Editing a nanobody against PDCD5

The surface in question is a stretch of helices and connecting loops in the C-terminal half of the DNA-binding TFAR19-related protein (PDCD5) from the TACK group of archaea. It mixes hydrophobic side chains with polar and charged ones. Every structure and effect on binding described here is computed, not measured.

Target sequence: MSYPNSDDENNISQEKNSELKAQKEQMLKQLLSPDARSRLNNIRMVKPDLANLVETYLVNLAAQGKMSGQISDEQLKQILLSIQQPKRDFKINRV

Starting nanobody: EVQLVESGGGLVQAGGSLRLSCAASGRGFAPLAMGWFRQAPGKERTFVARIFMIAGRTYYADSVKGRFTISRDNAKNTVYLQMNSLKPEDTAIYYCAAKGLLSTTELYDYWGQGTQVTVSS

Numbering is sequential along each chain, not an antibody scheme. Each round is compared with the working design, the best so far. At the outset this is the starting nanobody, which has no reliable placement on the target.

Round 1 combines A33L in CDR1 with S103V in CDR3, and is predicted to impair binding. Both add hydrophobic bulk, but neither version settles on the target, so no contacts can explain the difference.

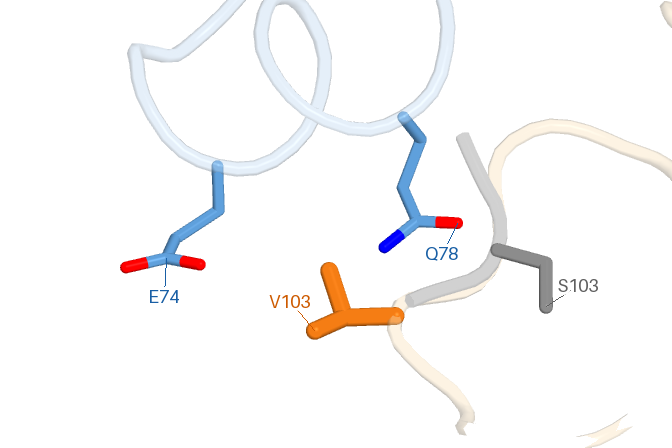
S103V near target E74 and Q78, with the old binder laid onto the new pose; the old side chain is gray, the new one orange and the target's residues blue. These views use one predicted model apiece and draw its polar contacts as dashes; a bond that most other predictions lack is treated as absent in the text.

In round 2, Y59R in CDR2 is predicted to improve binding. A defined pose emerges, with the arginine against target D89. A positive side chain plausibly suits this acidic spot better than tyrosine. The working design takes on Y59R.

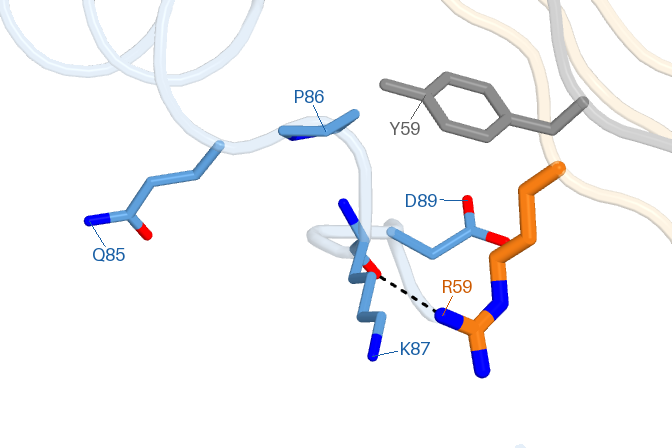
Y59R with target Q85, P86, K87 and D89.

Round 3 pairs A30L in CDR1 with E106H in CDR3, which is predicted to impair binding severely. Binder A30 had touched target L61 and bonded backbone to backbone with K66. Binder E106 had a salt bridge to target R88 and hydrogen bonds to Q78 and the K91 backbone. The pose is now uncertain; crowding at 30 or lost charge at 106 could be responsible.

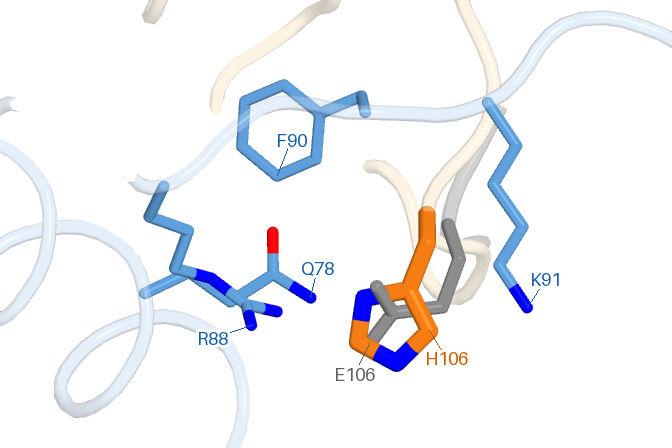
E106H laid onto the earlier pose, with target Q78, R88, F90 and K91.

Round 4, A55V in CDR2, is predicted to leave binding about the same. Both side chains rest on target I83, so the extra methyl groups seem to fit without adding much. The working design keeps alanine.

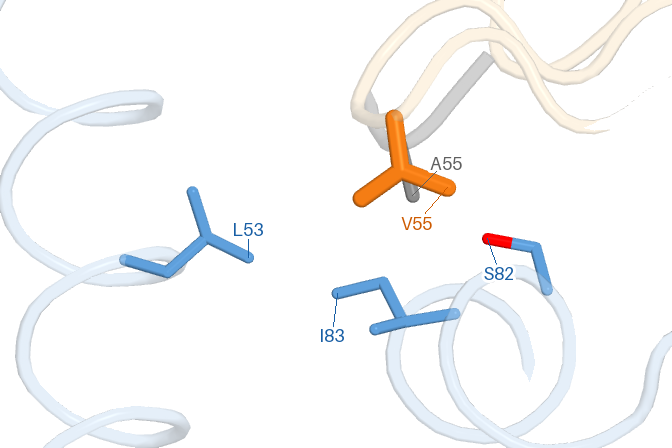
A55V with target L53, S82 and I83.

With Y108F in CDR3, round 5 is predicted to improve binding. The tyrosine lay against target F90 and made a backbone hydrogen bond with K91; the phenylalanine meets V95 instead. Dropping the hydroxyl may suit these nonpolar neighbours, but binder L32 and A33 also leave target F90, and binder F37 leaves I92, so the contacts do not readily explain the gain. Y108F is carried forward.

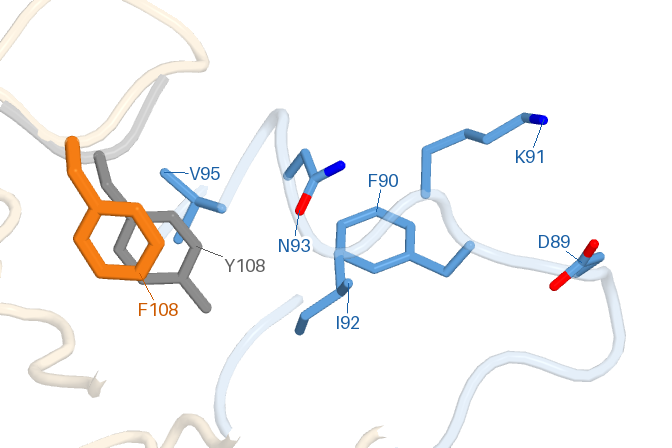
Y108F with target F90, K91, I92 and V95.

Round 6 brings L32F in CDR1 and R57H in CDR2, together predicted to impair binding. Binder F32 keeps leucine's contacts with target Q78, I79 and S82 and adds F90. Binder H57 trades arginine's contact with target Q84 for I83 and P86, hydrogen bonding to the I83 backbone. Further packing appears elsewhere, so the contacts offer no clear cause for the decline.

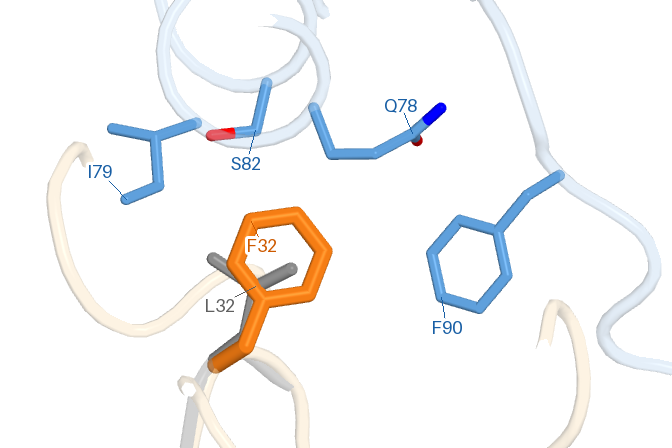
L32F with target Q78, I79, S82 and F90.

F52Y in CDR2 and L102V in CDR3, in round 7, are predicted to impair binding. The ring at binder 52 stays on target S82 and V95 and gains a hydrogen bond to the V95 backbone. The shorter V102 holds on to target Q75 but no longer reaches G69 or I71. That lost reach may matter, though the edits cannot be separated.

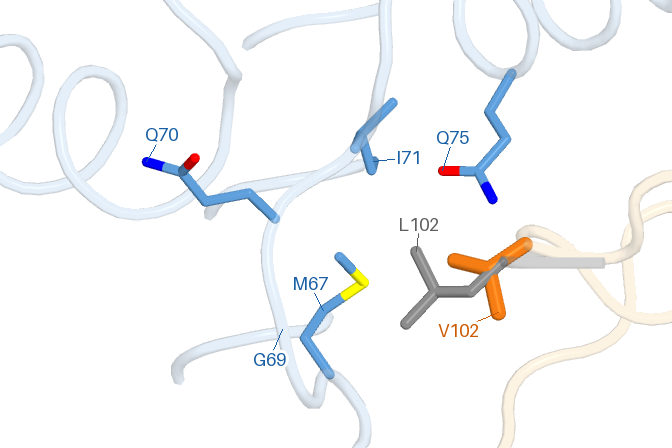
L102V with target G69, I71 and Q75.

Round 8 tries L101E in CDR3, and the edit is predicted to impair binding. Leucine sat against target I79. Glutamate instead forms a salt bridge with K66, touches L61 and makes a backbone hydrogen bond to Y57. The pose shifts, pulling binder A30 off target L61 and binder I54 off L53. The charge pair apparently fails to repay the lost hydrophobic fit.

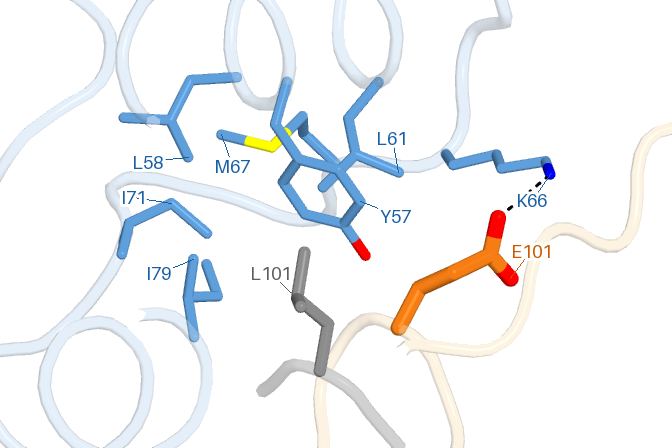
L101E with target Y57, L61, K66 and I79.

In round 9, R57Y in CDR2 with E106A in CDR3 is predicted to impair binding. Binder 57 moves from target Q84 to I83 and Q85. Binder E106, by now only grazing target R94 and V95, has no lasting contact as alanine. This round alone cannot assign the loss.

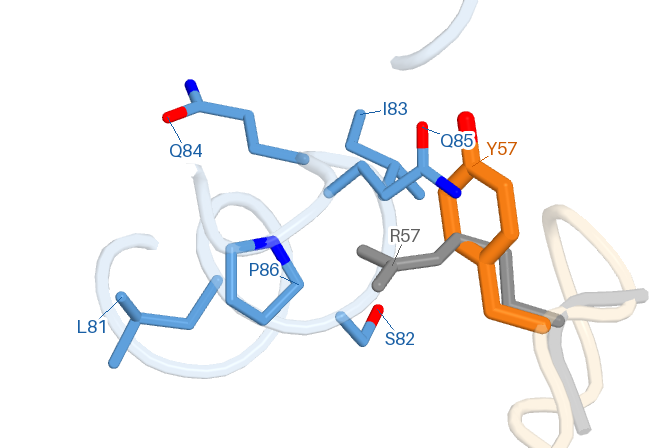
R57Y with target I83, Q84 and Q85.

Round 10 takes R57Y alone, which is also predicted to impair binding, so E106A is not needed to explain the previous decline. The tyrosine spreads over target I83, Q84 and Q85, and binder L101 reaches M67, but framework N74 loses its backbone hydrogen bond to target K66. A flexible arginine may suit this polar helix end better than a ring.

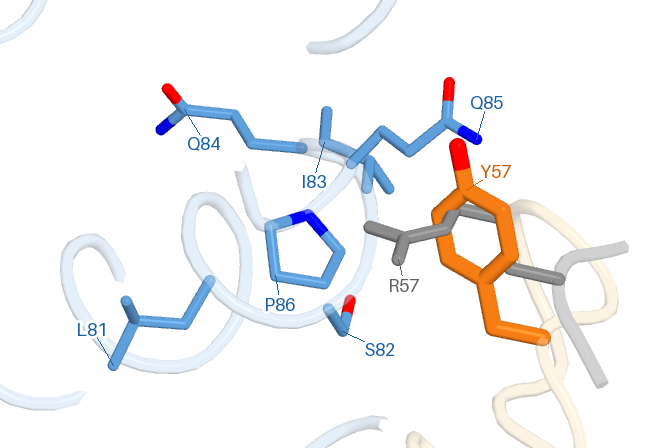
R57Y alone, with target I83, Q84, Q85 and P86.

G28W in CDR1, the edit of round 11, is predicted to impair binding sharply. Glycine only skimmed the target loop from G65 to S68, whereas tryptophan presses on G65, M67 and S68. Framework N74 and A75 lose their backbone hydrogen bonds to target K66, and binder L102 leaves G69. The bulky ring probably prevents a close approach to this loop.

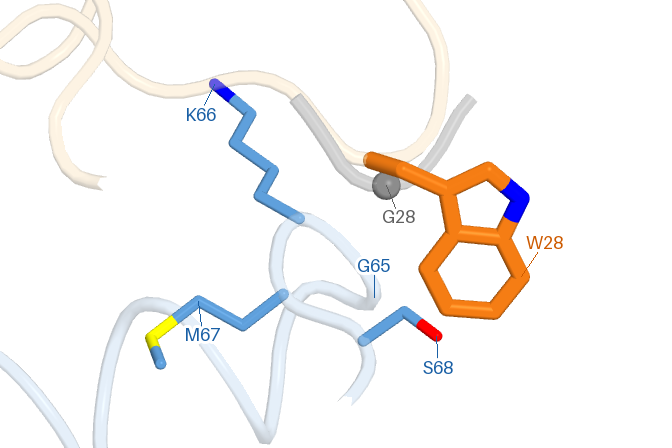
G28W with target G65, K66, M67 and S68.

Round 12 makes K99S and L102Y, both in CDR3, and they are predicted to impair binding greatly. Binder K99 had hydrogen bonded to target Q78 and touched V95, while L102 fitted among G69, I71 and Q75. No dependable pose remains. Serine may be too short, tyrosine too large, or both.

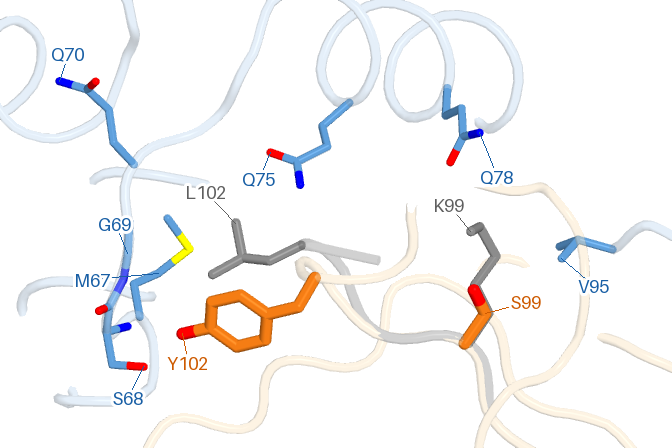
L102Y and K99S laid onto the earlier pose, with target G69, Q75, Q78 and V95.

In round 13, F52S in CDR2 is predicted to impair binding heavily. The phenylalanine had covered target S82 and V95, and with serine the nanobody has no clear placement. Since this edit comes alone, it suggests that the ring is an important support for the interface.

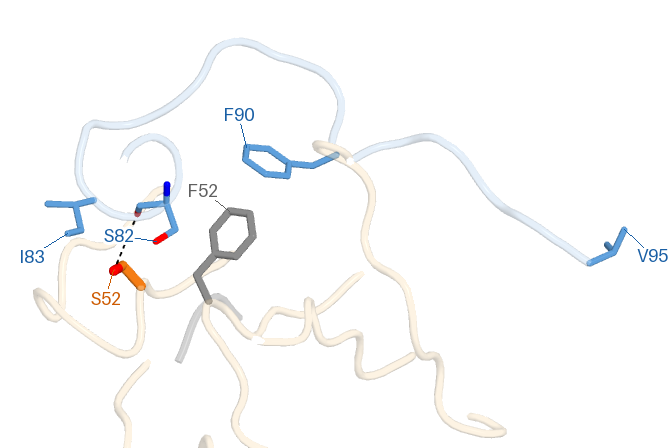
F52S with target S82, I83, F90 and V95.

Round 14 joins A55V in CDR2 to L102Q in CDR3, a pair predicted to improve binding. Binder 55 still rests on target I83. Glutamine at 102 retains leucine's contacts with target I71 and Q75, exchanges G69 for S68, and hydrogen bonds to the backbone of S68 and Q70. Elsewhere, binder F52 meets target F90, R57 bonds to the S82 backbone, and R59 forms a salt bridge with D89. A55V was neutral in an earlier design, so the likelier contributor is glutamine, whose amide suits exposed loop backbone. Both edits enter the working design.

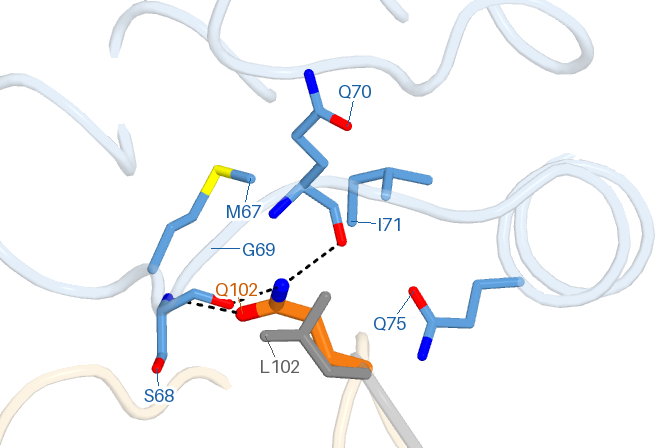
L102Q with target S68, Q70, I71 and Q75.

L101S in CDR3, in round 15, is predicted to impair binding. Leucine lay on target Y57 and I79, which serine hardly reaches. Despite some new contacts elsewhere, binder G28 and F29 lose their backbone bonds to target G65 and K66, and A30 leaves L61. As with glutamate, a polar residue seems a poor match for this hydrophobic patch.

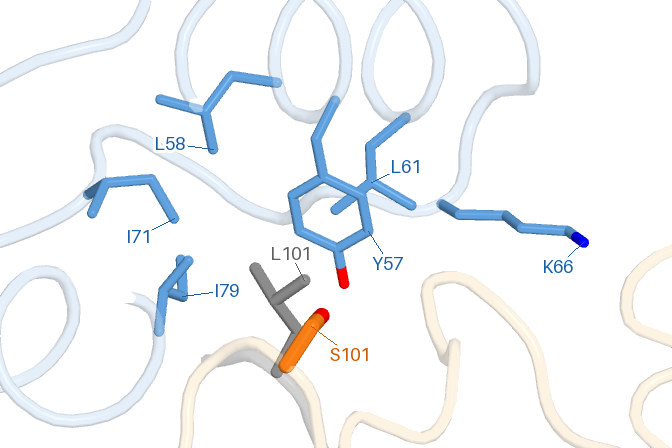
L101S with target Y57, L61, K66 and I79.

Round 16, R59K in CDR2, is predicted to make little difference to binding. The salt bridge to target D89 goes, and lysine finds no stable partner. Binder F52 also leaves target F90, and framework N74 and A75 let go of K66. The contacts do not explain the tolerance; perhaps positive charge matters more than a fixed bridge. Arginine stays.

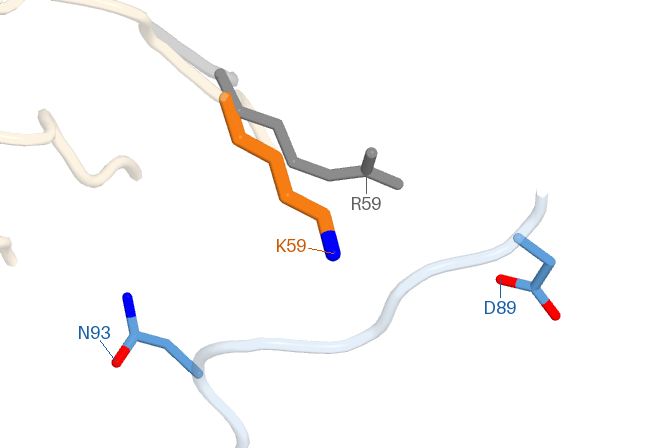
R59K with target D89 and N93.

Round 17 restores two starting residues through R59Y and Q102L, and is predicted to impair binding substantially. Tyrosine merely brushes target D89 and F90, with no salt bridge. Leucine touches target G69 and I71, but its side chain cannot bond to the S68 and Q70 backbone. Binder G28, F29 and A30 also lose their backbone bonds to the target. This agrees with the earlier gains, without apportioning the loss.

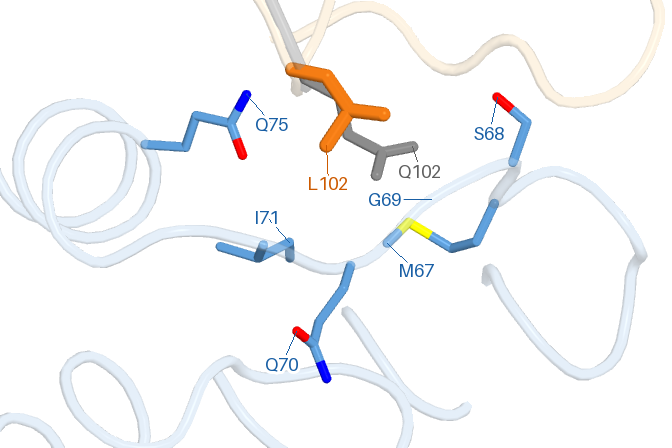
Q102L with target S68, G69, Q70 and I71.

In round 18, F52N and I54Y in CDR2 are predicted to impair binding markedly. Binder F52 had lain on target S82 and F90, and I54 against L53, Y57 and I83; the variant has no trustworthy pose. Removing the ring at 52 might suffice, as it did with serine, so the effect of tyrosine at 54 remains unknown.

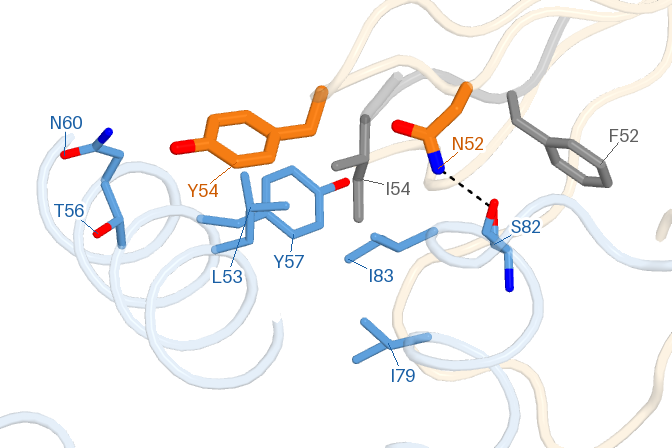
I54Y and F52N with target L53, Y57, S82 and I83.

The best design overall is that of round 14, carrying A55V, Y59R, L102Q and Y108F. It is predicted to bind far better than the start, with a confidently modelled interface.

Final nanobody: EVQLVESGGGLVQAGGSLRLSCAASGRGFAPLAMGWFRQAPGKERTFVARIFMIVGRTRYADSVKGRFTISRDNAKNTVYLQMNSLKPEDTAIYYCAAKGLQSTTELFDYWGQGTQVTVSS

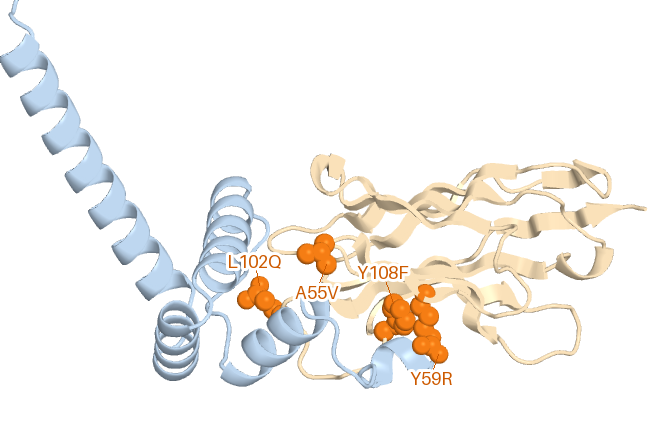
The whole final complex, with the target pale blue, the binder pale orange and side chains that differ from the start as orange spheres.

For this target, the predictions favor a hydrophobic centre on the helices: binder L101 on target Y57 and I79, and F52 on S82 and F90. Binder L32 and I54 pack nearby and K99 bonds to target Q78, though none of these three was edited alone. Phenylalanine is preferred to tyrosine at binder 108, finally beside target I92, and alanine or valine serves at 55.

At the edges, the predictions favor glutamine at binder 102 for the target's S68 and Q70 backbone, arginine at 57 for the backbone of L81, S82 and Q84, and arginine or lysine at 59 near D89. Glycine at 28 appears to let CDR1 pair its backbone with target G65 and K66, with framework N74 and A75 also bonding to K66. They disfavor bulk at 28, a small polar residue at 52, tyrosine at 57 or 59, and polar or acidic residues at 101, even when such an edit brings new contacts.